# A nanobody against the PRC barrel of RimM

A tyrosine sits on a strand of the PRC barrel domain of *Campylobacter concisus* ribosome maturation factor RimM, offering a binder both an aromatic ring and backbone hydrogen bonds. Nearby loops carry lysines and arginines.

Target: KDEFFQFDIIGLKVVENGEILGIVEDIQDNFANSLLYIKTDEVLIAAGKPKNFYIPYLERFIESVNLDSGEILVKGARDI

Starting nanobody: EVQLVESGGGLVQAGGSLRLSCVASGITDSNYYQAWYRQPPGNERDWVATIIDDFAAGADSVKGRFTVSRDNAKNTLYLQMNSLEPEDTATYYCWDNPLFIWGQGTLVTVSS

Backbone model:
């Protein structure tokens, strides 16, 4: 069950407020939640952002997952 | 203008402990997504631990040994490092995502 959700999410484009933040490269389980390991978009790395970051897979941080468009929309992590 | 200042680094023997601090110079209410990264000598800067609101997590390599926490009243981000190993030797940097800034770094050297 969890493997199906992980398989569906790895590779999705991470978007916040219309801006591409990166791509889900892996999912790391913790005690109560999954963490999305995100490879930061190259443009943002050049602008100074860390090359990778994590977002918890929780409703307050995840607005929607769209497998057809290949995107996961995030929120609540504050804008870039 | 806000700046982040790390402190608490130094020379410590393997098995020892250190607590790093990252203080924002000025009042800010944007300490929501903050993280610690480290840059070992000759290597790239890598993720250590992240705190988002009240959720915290760390990299597998430091899991169980390092704890990130925050004191909002003091505008201070902490990294408690226990059971230090020589491989933890690095310059440690704090990152504040809403402010889009890095600290200057604090050097941690772990000797065997």
């Amino acid at each position: 069950k969890d493997e199906f959700f992980q398989f569906d999410i790895i590779g999705l484009k991470v978007v916040e407020n219309g801006e591409i933040l990166g791509i889900v490269e892996d999912i790391q389980d913790n005690f109560a939640n999954s963490l999305l390991y995100i490879k930061t978009d190259e443009v943002l790395i050049a602008a100074g952002k860390p090359k990778n970051f994590y977002i918890p897979y929780l409703e307050r941080f995840i607005e929607s997952v769209n497998l057809d468009s290949g995107e996961i929309l995030v929120k609540g992590a504050r804008d870039i | 203008e806000v700046q982040l200042v790390e402190s608490g680094g130094g020379l410590v023997q393997a098995g020892g402990s250190l607590r790093l601090s990252c203080v924002a110079s000025g009042i800010t209410d944007s300490n929501y997504y903050q993280a610690w990264y480290r840059q070992p000598p000759g290597n790239e800067r890598d993720w250590v631990a992240t705190i988002i609101d009240d959720f915290a997590a760390g990299a597998d390599s430091v899991k169980g040994r390092f704890t990130v926490s925050r004191d909002n009243a003091k505008n201070t981000l902490y990294l408690q490092m226990n059971s230090l190993e020589p491989e933890d030797t690095a310059t440690y940097y704090c990152w504040d995502n809403p402010l889009f800034i890095w600290g200057q770094g604090t050097l941690v050297t772990v000797s065997s």

All structures and outcomes here are computed predictions, not assay measurements. Numbering is sequential along each chain. Each round makes replacements in the nanobody and is compared with the template, the best design so far.

## Round 1: glutamine in place of Tyr33

Tyr33, in CDR1, hydrogen-bonds to the backbone of target Tyr54. The replacement ranks far worse and yields no reliable pose. Glutamine can donate hydrogen bonds, but probably lacks the ring's reach and rigidity.

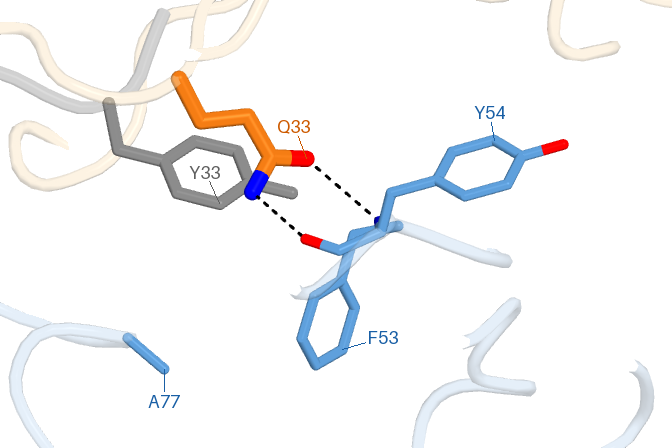
Glutamine at 33 near target Phe53 and Tyr54, with the old side chain gray, the new one orange and the target blue. Here and below, any dashes link polar atoms that lie close in one sampled model; only those that persist from model to model count as bonds in the text.

## Round 2: asparagine in place of Tyr32

Tyr32 of CDR1 rests against target Ala77 and Arg78. Asparagine is predicted to impair binding. It keeps no stable contact, perhaps being too short. Binder Pro98 gains target Ile80, but the Asp29 and Asp54 links to target Arg78 and Arg60 disappear.

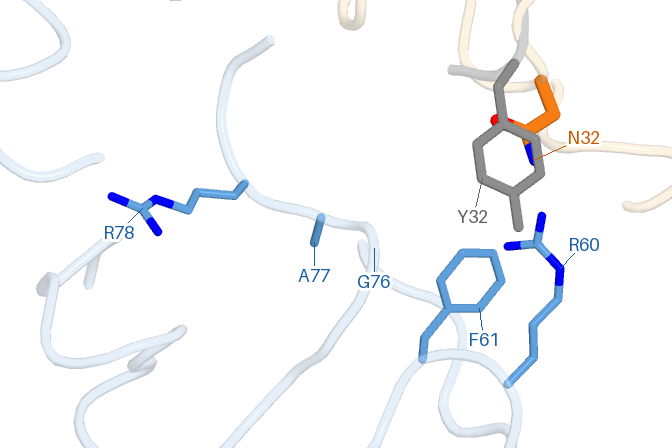
Asparagine at 32 near target Ala77 and Arg78.

## Round 3: lysine in place of Pro98

Pro98, in CDR3, leans on target Arg78. Lysine comes out about level in the prediction, and the template stays. It finds no lasting partner and binder Asp29 loses target Arg78, suggesting that these contacts contribute little.

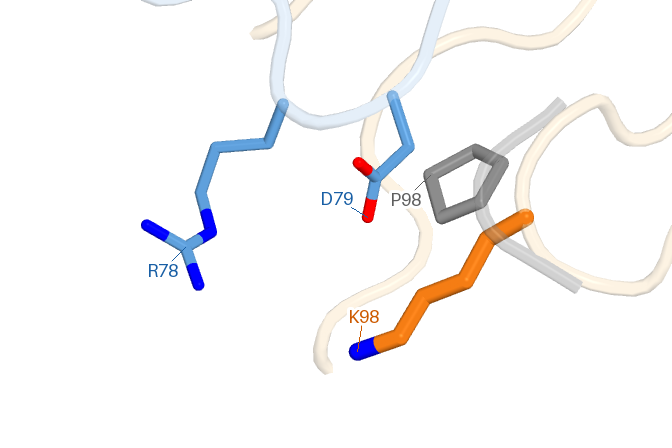
Lysine at 98 near target Arg78 and Asp79.

## Round 4: threonine in place of Phe55

Phe55, in CDR2, covers target Asn33, Leu35 and Pro56. Threonine underperforms in silico, with an uncertain pose. A short, branched side chain probably cannot span this largely nonpolar patch.

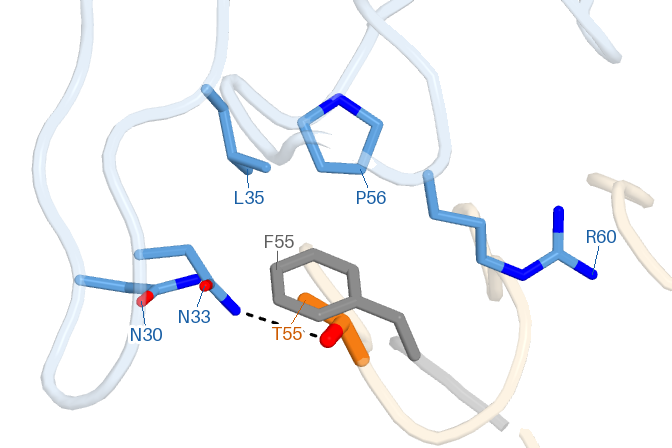
Threonine at 55 near target Asn33, Leu35 and Pro56.

## Round 5: histidine in place of Asn97

Asn97 of CDR3 hydrogen-bonds to target Lys49. Histidine ranks worse, and the model cannot place the nanobody with confidence. The ring may be too bulky here.

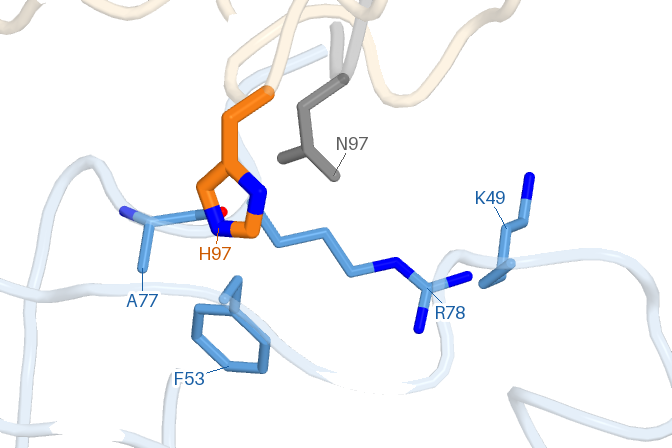
Histidine at 97 near target Lys49 and Phe53.

## Round 6: arginine in place of Tyr33

This replacement removes the hydroxyl that meets the backbone of target Tyr54. The variant comes out far behind in the prediction, without a dependable pose. Arginine has length, but a flexible, charged chain seems a poor substitute for the ring.

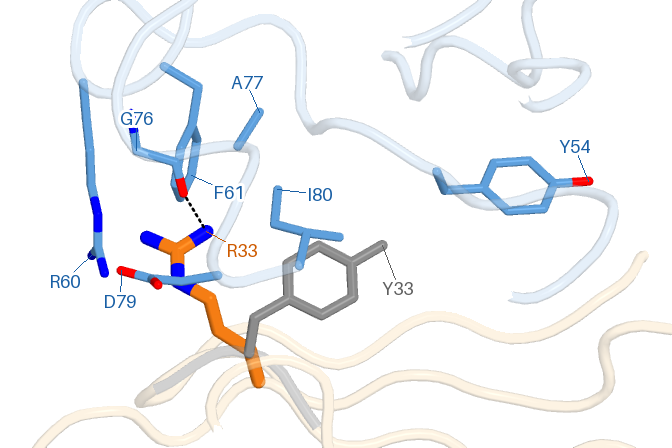
Arginine at 33 near target Tyr54, Asp79 and Ile80.

## Round 7: tyrosine, isoleucine and tryptophan in place of Asp29, Phe55 and Ala57

Asp29 of CDR1 has a backbone hydrogen bond with target Arg78. In CDR2, Phe55 covers target Asn33, Leu35 and Pro56, and Ala57 touches Leu35. The combination underperforms in silico. Trp57 spreads over target Leu35, Tyr54 and Pro56, but Ile55 only grazes target Leu58 and Tyr29 holds nothing steadily. The losses may outweigh the added packing, though no replacement can be singled out.

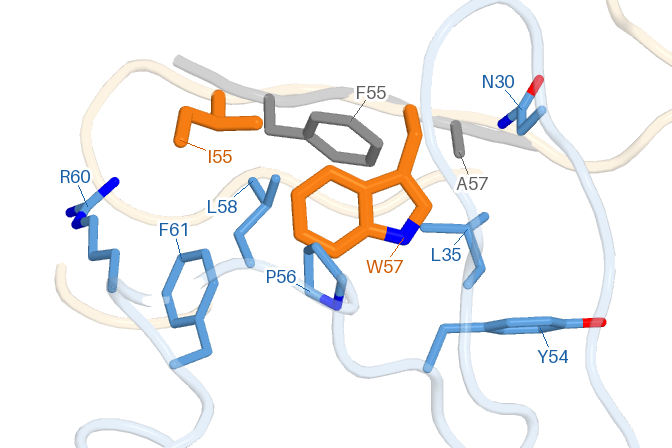
Isoleucine at 55 and tryptophan at 57 near target Leu35, Tyr54 and Pro56.

## Round 8: isoleucine in place of Asp29

Asp29 meets target Arg78 through its backbone. Isoleucine is predicted to impair binding and gives no trustworthy pose. The contacts do not explain this, since a backbone bond need not depend on the side chain.

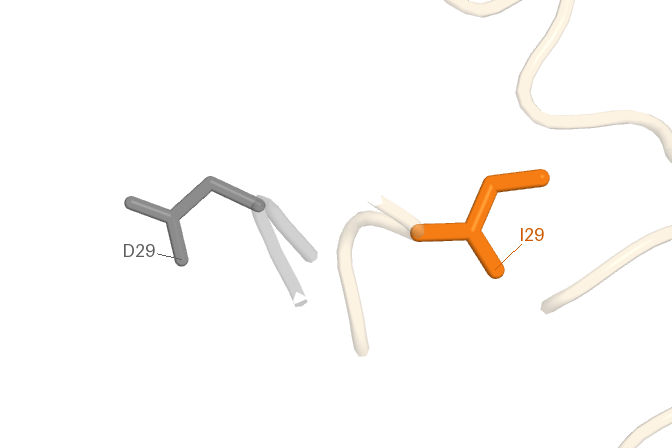
Isoleucine at 29, laid onto the earlier pose, with no target residue close enough to draw.

## Round 9: asparagine, tryptophan and leucine in place of Ser30, Tyr32 and Phe100

Ser30 of CDR1 brushes target Arg78, Tyr32 rests on target Ala77 and Arg78, and Phe100 of CDR3 lies on target Ala47, Gly48 and Lys49. Together the replacements rank far worse. The pose is unresolved, and so is the cause.

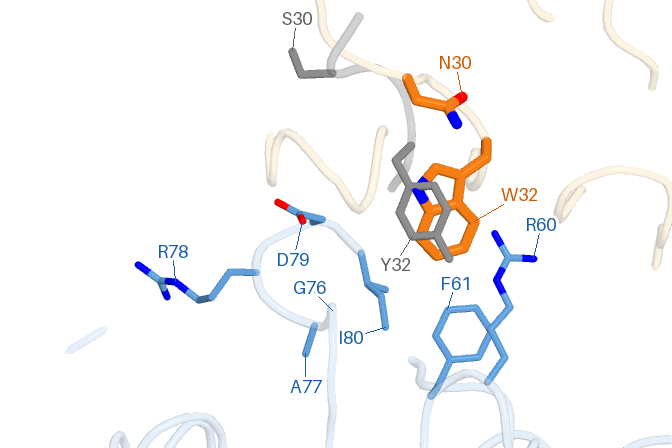
Tryptophan at 32 and asparagine at 30 near target Ala77 and Arg78.

## Round 10: aspartate in place of Phe100

Phe100 lies across target Ala47, Gly48 and Lys49. Aspartate is predicted to impair binding severely, and no convincing pose emerges. Despite the nearby lysine, this surface appears to prefer a broad nonpolar face to a negative charge.

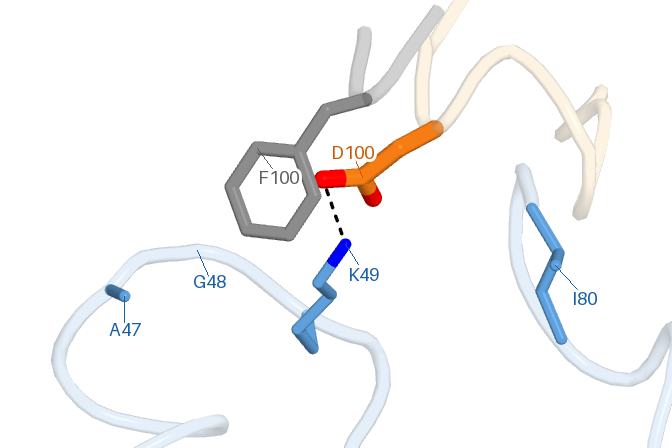
Aspartate at 100 near target Ala47, Gly48 and Lys49.

## Round 11: glutamate, leucine and lysine in place of Asp53, Ala56 and Pro98

In CDR2, Asp53 forms a salt bridge with target Arg60 and Ala56 has no steady partner. Pro98 leans on target Arg78. The trio comes out ahead in the prediction and becomes the template.

Glu53 keeps the bridge, while Leu56 remains unengaged. Lys98 packs against target Asp79 and Ile80, pairing backbones with the latter. Binder Thr50 and Ile52 gain target Tyr54, as CDR1 loses contacts with target Arg78. Lysine alone changed little, so the gain probably involves its companions.

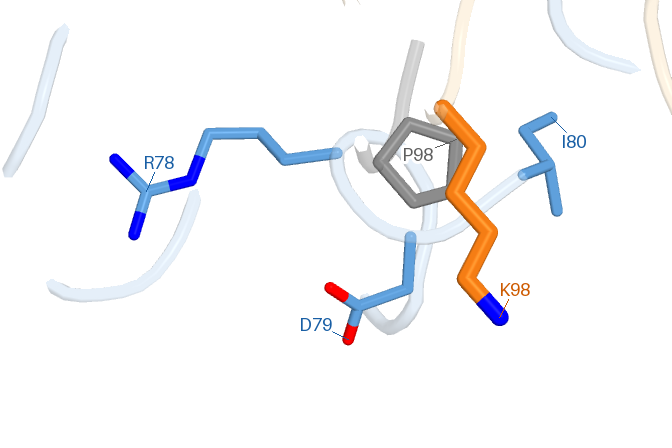
Lysine at 98 near target Asp79 and Ile80.

## Round 12: leucine in place of Tyr33

Tyr33 now touches target Ile80 as well as bonding to the backbone of target Tyr54. Leucine underperforms badly in silico. It holds neither partner, and binder Lys98 loses its backbone bond to Ile80. Hydrophobicity alone seems insufficient.

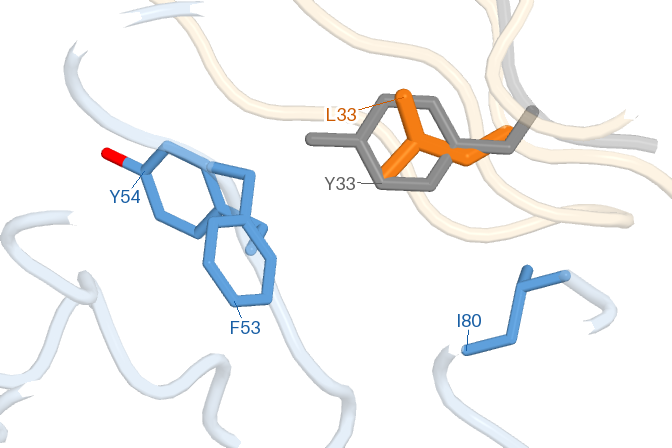
Leucine at 33 near target Tyr54 and Ile80.

## Round 13: arginine in place of Asn97

Asn97 here hydrogen-bonds to target Lys49 and the backbone of target Ile80. Arginine ranks far worse, leaving the pose in doubt. Like histidine it may crowd the site, and it also brings positive charge toward Lys49.

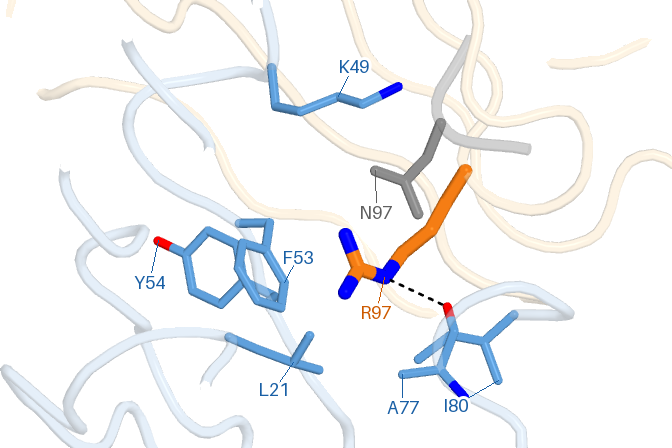
Arginine at 97 near target Lys49, Phe53 and Ile80.

## Round 14: histidine in place of Tyr33

The template's tyrosine spans target Tyr54 and Ile80. With histidine, the design comes out far behind in the prediction. The smaller ring keeps Ile80 but bonds to the backbone of target Asp79, and binder Thr50 and Ile52 lose Tyr54. Reaching the strand apparently matters more than simply making a hydrogen bond.

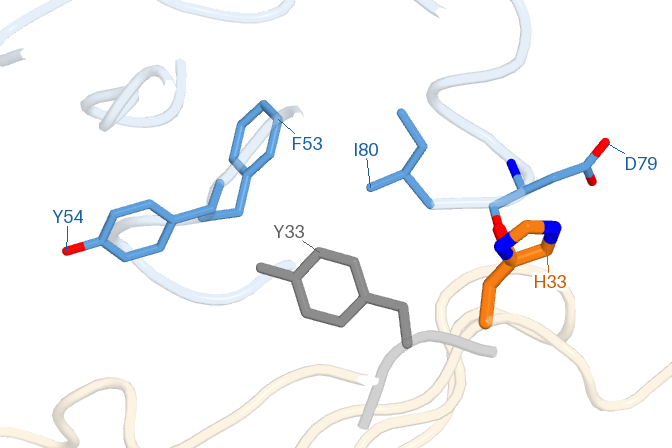
Histidine at 33 near target Tyr54, Asp79 and Ile80.

## Round 15: tryptophan, phenylalanine and glutamate in place of Ile52, Asn97 and Phe100

Ile52 of CDR2 touches target Tyr54 and Pro56, Asn97 bonds to target Lys49 and Ile80, and Phe100 covers target Ala47 through Lys49. This set ranks worse, and the pose shifts. Trp52 adds target Phe61, Phe97 meets target Phe53, and Glu100 forms a salt bridge with Lys49. These gains seem not to repay the lost hydrogen bonds and packing.

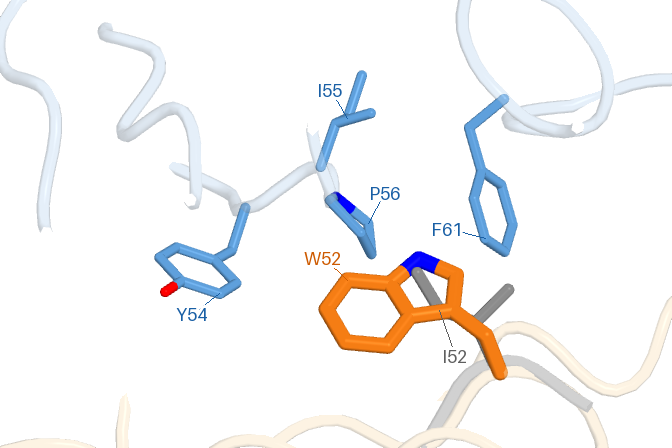
Tryptophan at 52 near target Tyr54, Pro56 and Phe61, with the old binder laid onto the new pose.

## Round 16: methionine in place of Phe55

Phe55 now contacts target Asn33, Leu35, Pro56 and Leu58. Methionine outperforms it in silico and is carried forward. Met55 keeps Asn33 and Pro56, so more contact is not the explanation. A long, flexible chain may fit more easily than a rigid ring while retaining the reach that threonine and isoleucine lack.

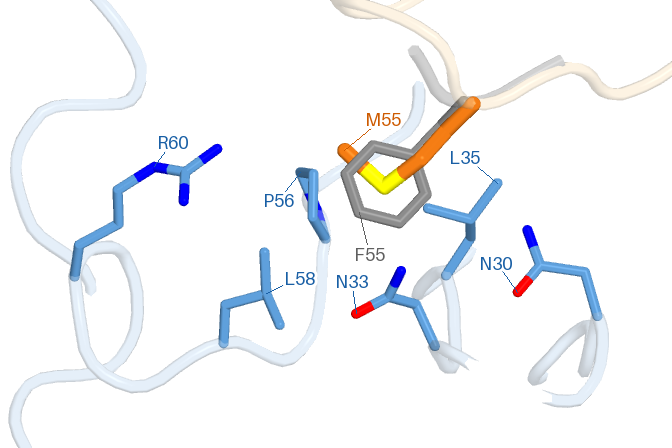
Methionine at 55 near target Asn33, Leu35 and Pro56.

## Round 17: asparagine in place of Tyr32

In this template, Tyr32 hydrogen-bonds to target Arg60 and packs against target Phe61 and Ile80. Asparagine is predicted to improve binding and joins the template. Asn32 keeps Ile80, binder Asn97 gains a bond to the backbone of target Arg78, and binder Lys98 loses target Asp79. The reversal from round 2 probably reflects changed surroundings, in which the short side chain has a partner.

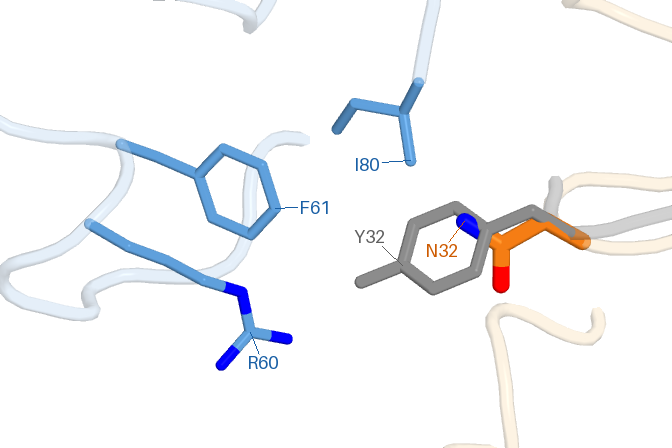
Asparagine at 32 near target Arg60, Phe61 and Ile80.

## Round 18: glycine, leucine and valine in place of Tyr33, Ala57 and Gly58

Tyr33 engages target Tyr54 and Ile80. In CDR2, Ala57 touches target Tyr54 and Gly58 skims target Gln28. The variant underperforms by a wide margin in silico. In a shifted pose, Gly33 pairs backbones with target Asp79, Leu57 meets target Leu35 and Val58 grazes target Asn30. Framework Arg45 and Asp46 lose target Lys51. Earlier rounds make the missing tyrosine a likely contributor, though it is not isolated here.

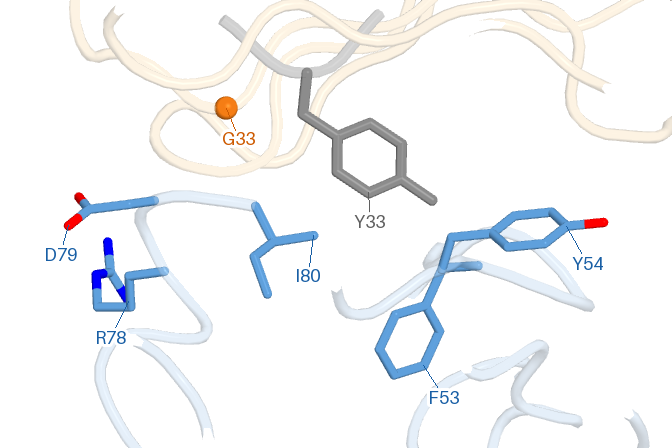
Glycine at 33 near target Tyr54, Asp79 and Ile80.

## The final design

The best design, from round 17, carries Asn32, Glu53, Met55, Leu56 and Lys98. It ranks far better than the start, with a confidently predicted interface.

Final nanobody: EVQLVESGGGLVQAGGSLRLSCVASGITDSNNYQAWYRQPPGNERDWVATIIEDMLAGADSVKGRFTVSRDNAKNTLYLQMNSLEPEDTATYYCWDNKLFIWGQGTLVTVSS

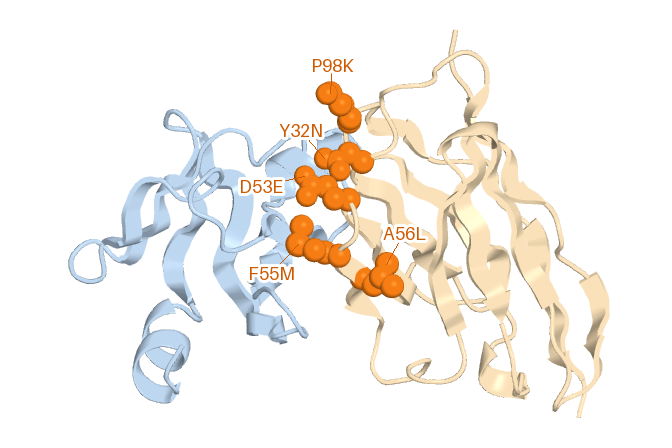
The final complex, with the target pale blue, the binder pale orange and the changed side chains as orange spheres.

## What the predictions favor

Target Tyr54 is the centre of the modelled interface. The predictions favor tyrosine at binder position 33 to reach its backbone, with binder Trp47, Thr50, Ile52 and Ala57 packed around it.

Along the target's Ala47 to Pro50 stretch, they favor aromatic cover from binder Phe100, Trp95 and Trp102, and a compact amide at 97 bonding to target Lys49. Binder acids at 44 and 46 pair with target Lys51, and one at 53 with target Arg60. The target's Leu35 and Pro56 patch suits a long nonpolar side chain at 55, while the preference at 32 depends on context.

The replacements to avoid, by these predictions, are any that remove Tyr33, add bulk at 97, put a short branched residue at 55 or trade Phe100 for an acid.